The starting design was a 65-residue minibinder directed at bS20, a protein of the small ribosomal subunit, here from Chloroflexota. All structures and binding outcomes described here were computed, and none was measured in a laboratory.

Target sequence: MPNTKKNPSALKVERRDARKAIYRGIVRSSTRTEIKKVRSLIAAGKLTEAEEALRPALSALDKAAEKGVIHKNNAARRKSRLVAALSKAKELS

Starting design: PPFDIDDKDPAQLERALRKLRKAIANMRSAKDLDEDDREDLRMLEEHYAAVKRRYRILIRRRRAQ

Folding the sequences together gives this model.
Amino acid sequence: MPNTKKNPSALKVERRDARKAIYRGIVRSSTRTEIKKVRSLIAAGKLTEAEEALRPALSALDKAAEKGVIHKNNAARRKSRLVAALSKAKELS
Amino acid sequence: PPFDIDDKDPAQLERALRKLRKAIANMRSAKDLDEDDREDLRMLEEHYAAVKRRYRILIRRRRAQ
Repeated sequence: MPNTKKNPSALKVERRDARKAIYRGIVRSSTRTEIKKVRSLIAAGKLTEAEEALRPALSALDKAAEKGVIHKNNAARRKSRLVAALSKAKELS
Repeated sequence: PPFDIDDKDPAQLERALRKLRKAIANMRSAKDLDEDDREDLRMLEEHYAAVKRRYRILIRRRRAQ
């Protein structure tokens, strides 16, 4: 239902929520991009490039957890899976 | 935050909305989303809605001036 009546507290919360949403959305999107770069390079067999891309991806996950954008358990799980994927690919090469 | 987004500038909000929409579309097209990915998608959609509400408010204010 639309609500055209606004009080100062509601407007201030709306601004703060929007600013947080922009920040969190960009952090989630960029973190996923870093992860996809590593996975794409592994799939292409470009393991040296994948190893170079790994550090920024791990850093992005750590930063997202530090800022409360994703849960620390989520970050730890994704980091572990990404490292394991590269290690397995290196063993098969 | 490491970058500064002016939530009073409709052009920057439009850029943010485009980035969020692209991220959402990319995730929706993904084949094997796990539970963490599905949570990220839900949160991205919620973030998009919040930014779009702010954008609509700013556009109305600019047109009323």

The binder's two helices lay against a helical, arginine-rich face of the target. Its second helix made most of the contacts, with M43, L44, H47, V51 and R54 following the target from R28 back to R15. The binder's I5 and A16 met the target's I22, and its L20 lay against G25. Charge pairs flanked this packing: the binder's D7 reached the target's R15 and R19 at one end, while its D34, D36, D37 and D40 engaged R28, R32, R77, R78 and R81 at the other.

## Step 1: D7->Y

The binder's D7, in the loop before the first helix, formed salt bridges with the target's R15 and R19. With tyrosine there, the design underperformed the start in silico. No reliable binding pose emerged, perhaps because the lost negative charge had helped position this loop.

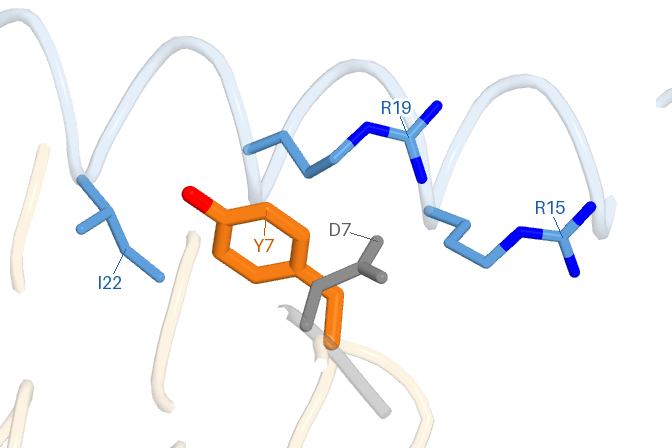
D7->Y near the target's R15, R19 and I22, with the old side chain gray, the new one orange and target residues blue. In every panel, a dashed line is a polar contact in that particular model; the description keeps to bonds found in a majority of the models.

## Step 2: L44->F

In the binder's second helix, L44 rested against the target's G25 and R28. The phenylalanine variant underperformed badly in silico and had no dependable pose. Glycine lets a neighboring helix approach closely, so a rigid ring may have been too bulky here.

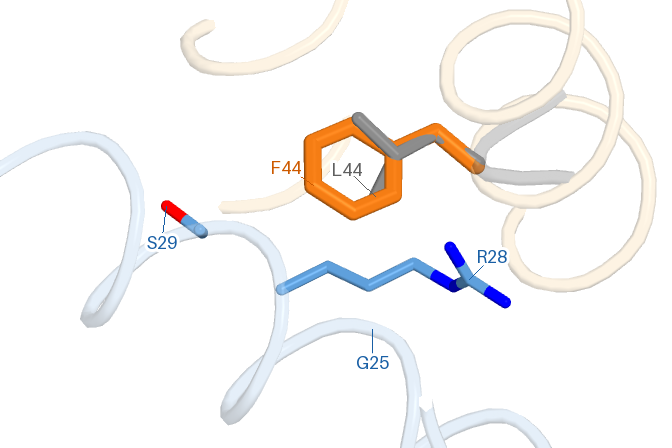
L44->F overlaid on the earlier pose, with the target's G25, R28 and S29.

## Step 3: A50->I

Farther along that helix, A50 only grazed the target's A18 and A21. Isoleucine outperformed it in silico by a wide margin, making this the best design so far. I50 packed against the target's D17 and A21, and the binder's F3 gained contact with I22. The larger side chain probably filled space that alanine had left open.

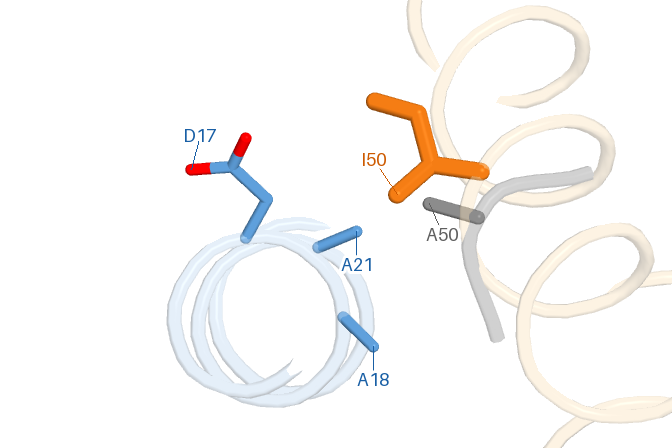
A50->I beside the target's D17, A18 and A21.

## Step 4: A16->E

A16, in the binder's first helix, sat against the target's I22. In silico, the glutamate variant greatly underperformed the best design so far. E16 still touched I22, but the binder's L20 lost the target's G25, and its R61 lost L11. A longer, charged side chain against a hydrophobic residue may have nudged the helices out of place.

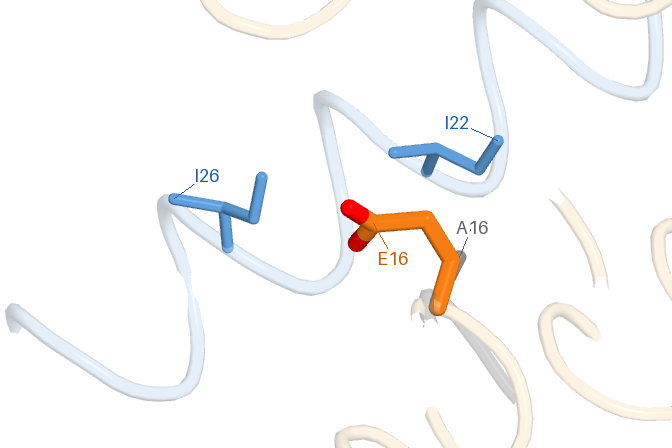
A16->E beside the target's I22 and I26.

## Step 5: D36->E

Near the start of the binder's second helix, D36 formed salt bridges with the target's R77 and R81, and met R78 through packing and a backbone hydrogen bond. Glutamate underperformed severely in silico, leaving the pose uncertain. Since the charge was unchanged, aspartate's shorter reach probably mattered.

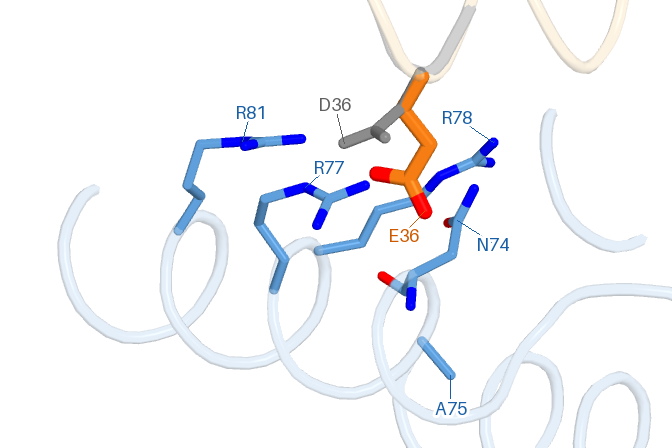
D36->E overlaid on the earlier pose, with the target's N74, R77, R78 and R81.

## Step 6: D7->Y and R53->K

The binder's D7 lay against the target's R15 and R19, forming a salt bridge with R15, while R53 in the second helix brushed the target's K6 and E14. Together, the substitutions strongly underperformed in silico. Y7 kept only packing against R15, K53 made no consistent contact, and the binder's R61 lost the target's L11. The missing salt bridge may have contributed, but either substitution could have been responsible.

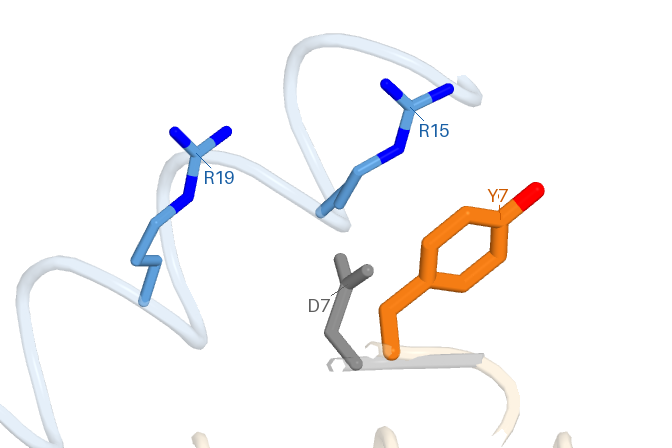
D7->Y near the target's R15 and R19.

## Step 7: A30->M

A30, in the loop between the binder's helices, made glancing contact with the target's R32. Methionine performed about equally in silico and was not kept. M30 likewise only skimmed R32. The binder's D40 gained packing against the target's R28 and R32 and a salt bridge to R32, while R61 lost the target's L11, with no clear net benefit.

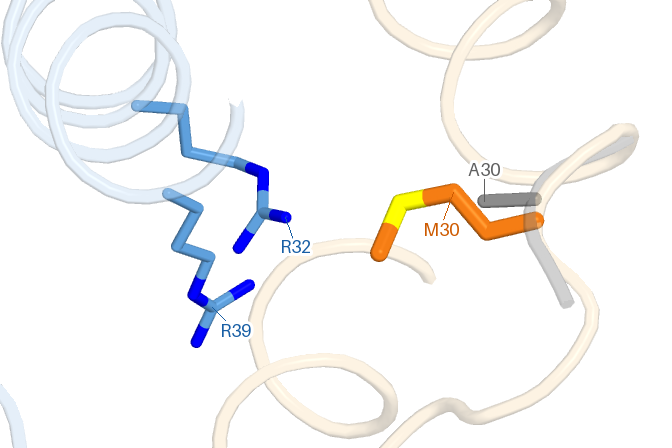
A30->M near the target's R32 and R39.

## Step 8: D7->N and E39->R

This step changed the binder's D7, which touched the target's R15 and R19, and its second-helix E39, which grazed the target's N74. The pair underperformed heavily in silico and yielded no trustworthy pose. Both substitutions made the binder more positive, plausibly a poor match for so many arginines, though their effects could not be separated.

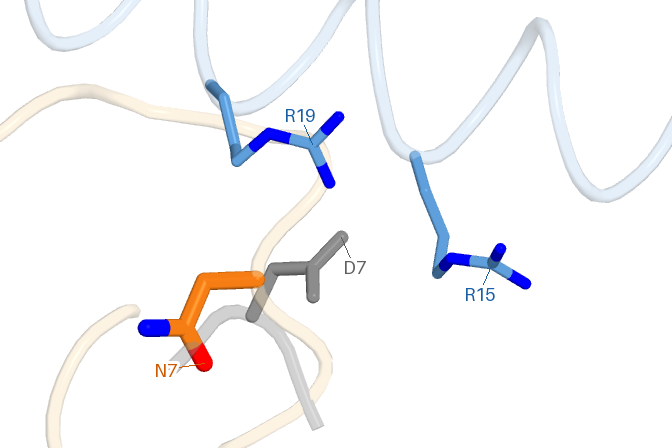
D7->N overlaid on the earlier pose, with the target's R15 and R19.

## Step 9: D36->T

Threonine replaced the binder's D36 amid its contacts with the target's R77, R78 and R81. The design underperformed sharply in silico, with no convincing pose. Threonine is short but neutral, whereas glutamate had been acidic but longer, suggesting that this site needed both aspartate's charge and its shape.

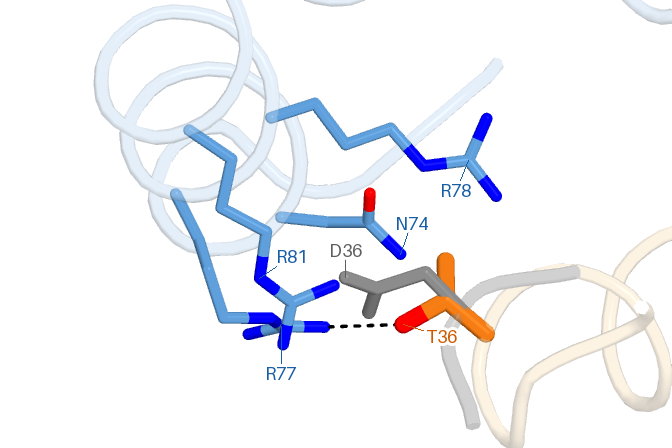
D36->T beside the target's N74, R77, R78 and R81.

## Step 10: I50->M

The binder's I50 lay against the target's D17 and A21. Methionine substantially underperformed it in silico. M50 reached the same residues, although the binder's L44 lost contact with the target's R28. These contacts do not fully explain the drop; isoleucine's stiffer, branched shape may have fitted better.

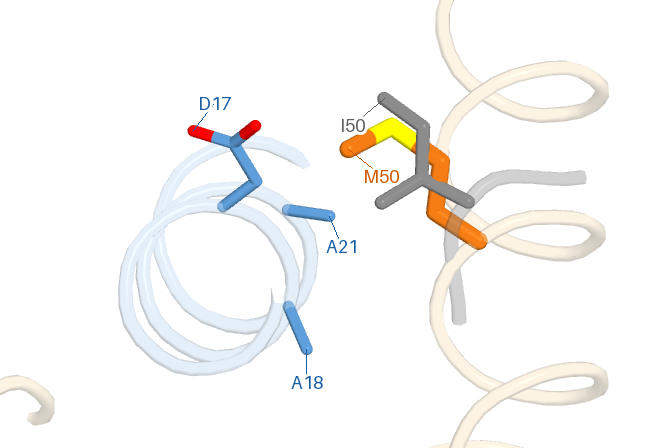
I50->M beside the target's D17, A18 and A21.

## Step 11: V51->N

Next along the binder's helix, V51 nestled against the target's A21 and I22. Asparagine underperformed by a large margin in silico, and the pose became unreliable. Those hydrophobic side chains offer an amide no hydrogen-bond partners, which probably made it costly to bury.

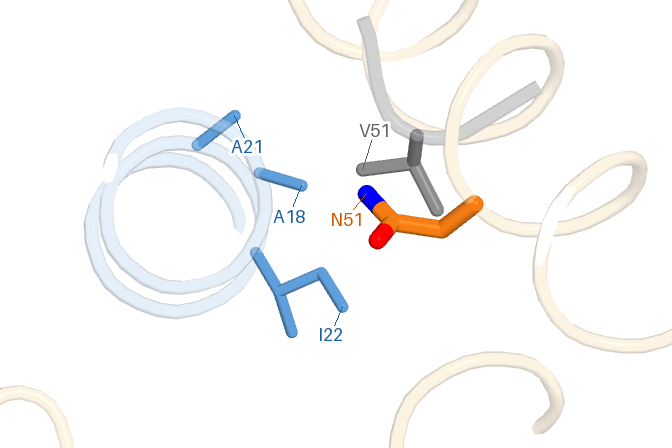
V51->N beside the target's A18, A21 and I22.

## Step 12: K19->M

K19, in the binder's first helix, had no consistent contact with the target. The methionine variant outperformed in silico and became the best design so far, retaining I50. M19 packed against the target's G25 and I26, although the binder's F3 lost I22 and its D7 lost packing against R19. Methionine probably helped by covering hydrophobic surface, and perhaps by removing a positive charge near a basic target.

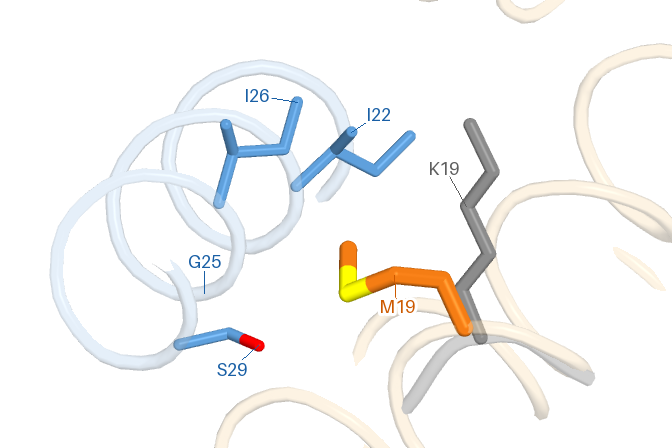
K19->M near the target's I22, G25, I26 and S29.

## Step 13: D7->Y

In the design carrying M19 and I50, the binder's D7 touched the target's R15 and formed a salt bridge with R19. Here tyrosine underperformed markedly in silico. Y7 packed against the target's R19 and I22, but in this setting that apparently did not make up for the charge pair.

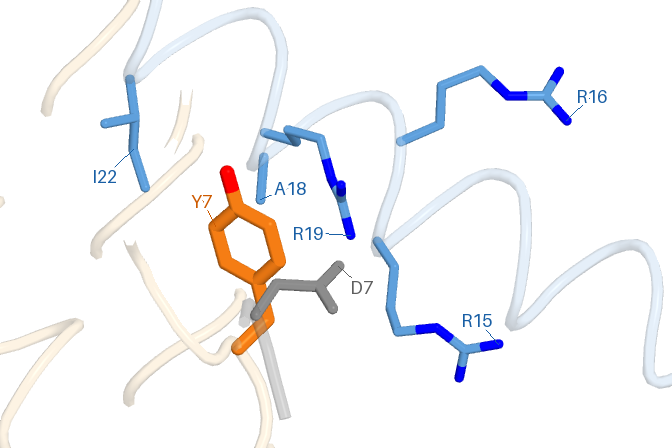
D7->Y near the target's R15, A18, R19 and I22.

## Step 14: K8->W and I50->N

The binder's loop residue K8 leaned on the target's R15, while I50 covered D17, A18 and A21. In silico, the double substitution greatly underperformed, and no pose could be trusted. A polar group against the alanines was a plausible cause, but the bulky tryptophan could also have been responsible.

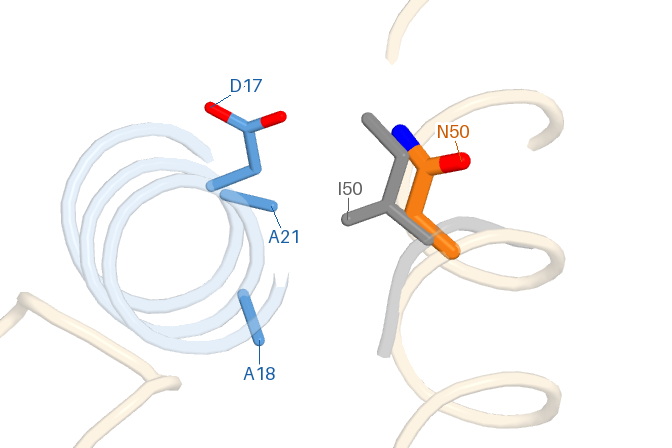
I50->N overlaid on the earlier pose, with the target's D17, A18 and A21.

## Step 15: R54->Q

R54, in the binder's second helix, packed against the target's R15 and A18, bringing like charges together. Glutamine roughly matched it in silico and was not carried forward. Q54 kept that packing, and the binder's D7 regained packing against the target's R19. Relieving the repulsion was apparently not enough by itself.

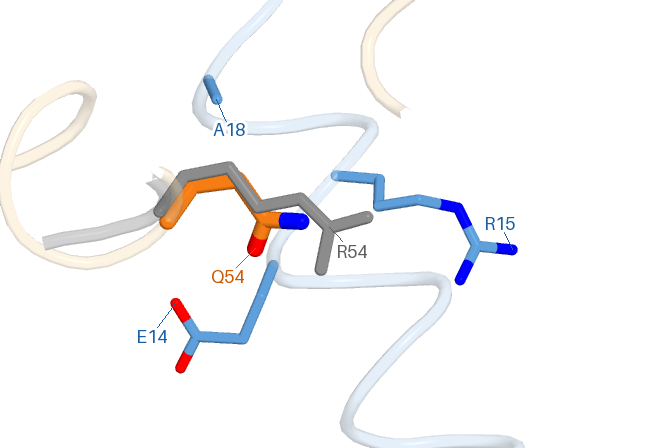
R54->Q beside the target's E14, R15 and A18.

## Step 16: A30->F

Phenylalanine replaced the binder's loop residue A30, which lightly touched the target's R32. This variant underperformed badly in silico and lacked a credible pose. So slight a contact explains little, though the loop may have accommodated flexible methionine more easily than a rigid ring.

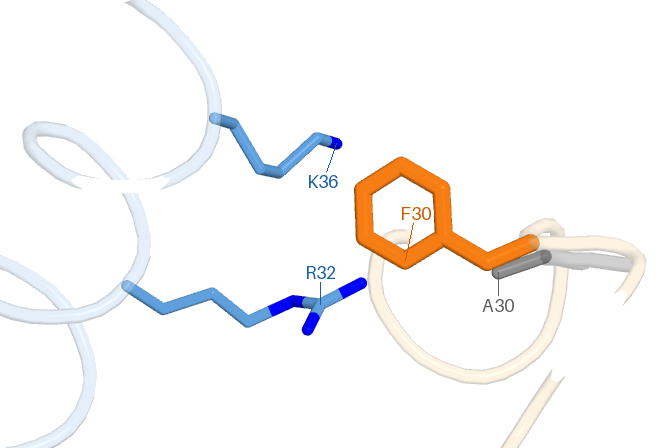
A30->F overlaid on the earlier pose, with the target's R32 and K36.

## Step 17: H47->L

Midway along the binder's second helix, H47 packed against the target's A21 and R24 and hydrogen-bonded to R28. Leucine severely underperformed in silico, leaving the binder's placement in doubt. It cannot accept a side-chain hydrogen bond, so the neighboring arginines probably needed a polar partner.

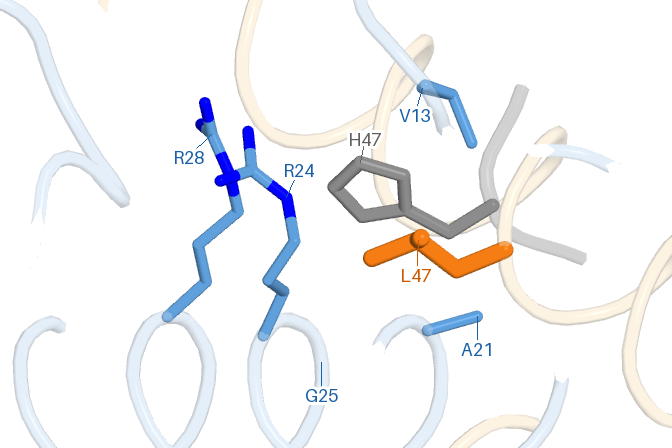
H47->L near the target's A21, R24, G25 and R28.

## Step 18: H47->E and R54->L

The binder's H47 contacted the target's A21, R24 and R28, while R54 lay against A18 and the like-charged R15. The combination outperformed in silico and became the best design so far, keeping M19 and I50. E47 packed against the same residues as histidine and formed salt bridges with R24 and R28. L54 covered the target's E14, R15 and A18, and the binder's R53 and I57 also gained contact with E14. Both better charge pairing and added packing were plausible contributors, but neither substitution was tested alone.

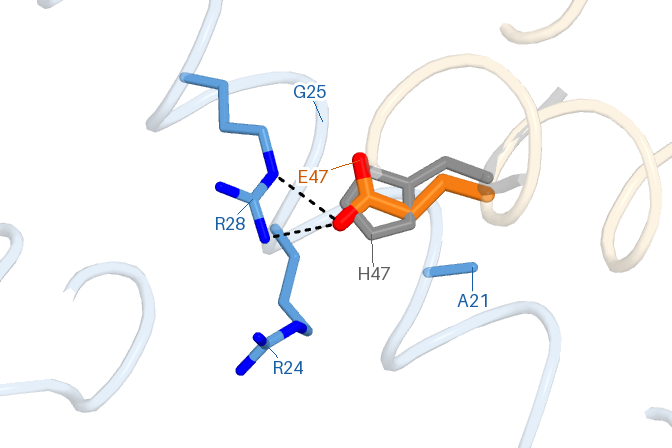
H47->E beside the target's A21, R24, G25 and R28.

## Step 19: D7->Y and L20->I

The binder's D7 formed salt bridges with the target's R15 and R19, and L20 in the first helix rested on the target's G25. The pair performed about level with the best design so far in silico and was not adopted. Y7 packed against the target's R15, R19 and I22, I20 made no lasting contact, and the binder's R61 touched the target's L11. Broader packing may have offset the lost salt bridges, although the contacts did not establish why tyrosine was tolerated here.

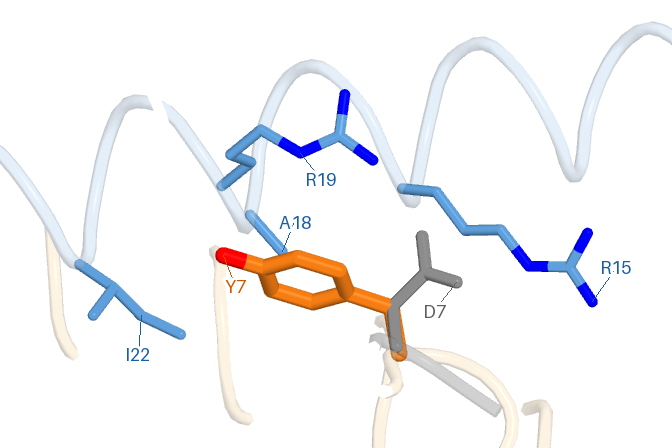
D7->Y near the target's R15, A18, R19 and I22.

## The resulting design

The best design overall came from step 18 and carried K19->M, H47->E, A50->I and R54->L. It far outperformed the start in silico, with a confidently predicted interface.

Final design: PPFDIDDKDPAQLERALRMLRKAIANMRSAKDLDEDDREDLRMLEEEYAIVKRLYRILIRRRRAQ

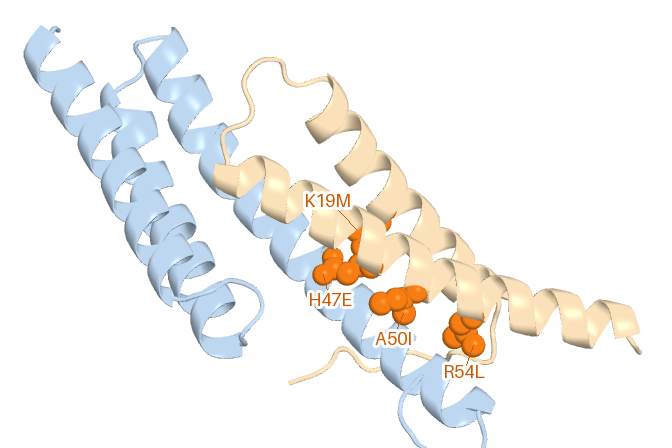
The final complex, with the target pale blue, the binder pale orange and side chains that differ from the start as orange spheres.

The predictions favored a closely fitted hydrophobic core against the target's A18, A21, I22, G25 and I26. On the binder, that meant branched side chains at I50 and V51, methionine at 19, a small residue at 16 and leucine at 44, supported by F3, I5 and L20.

Around that core, the predictions favored acidic partners for the target's arginines: the binder's D7 for R15 and R19, and specifically aspartate at 36 for R77 and R81. D34, D37 and D40 also formed salt bridges but were never varied. Position 47 appeared to need a polar partner for the target's R24 and R28, with glutamate favored in combination with leucine at 54.

The computed outcomes argued against phenylalanine at binder positions 30 and 44, glutamate at 16, asparagine at 51, leucine at 47, and either glutamate or threonine at 36. Methionine was a poor replacement for I50, and giving up the charge at 7 never brought a predicted gain.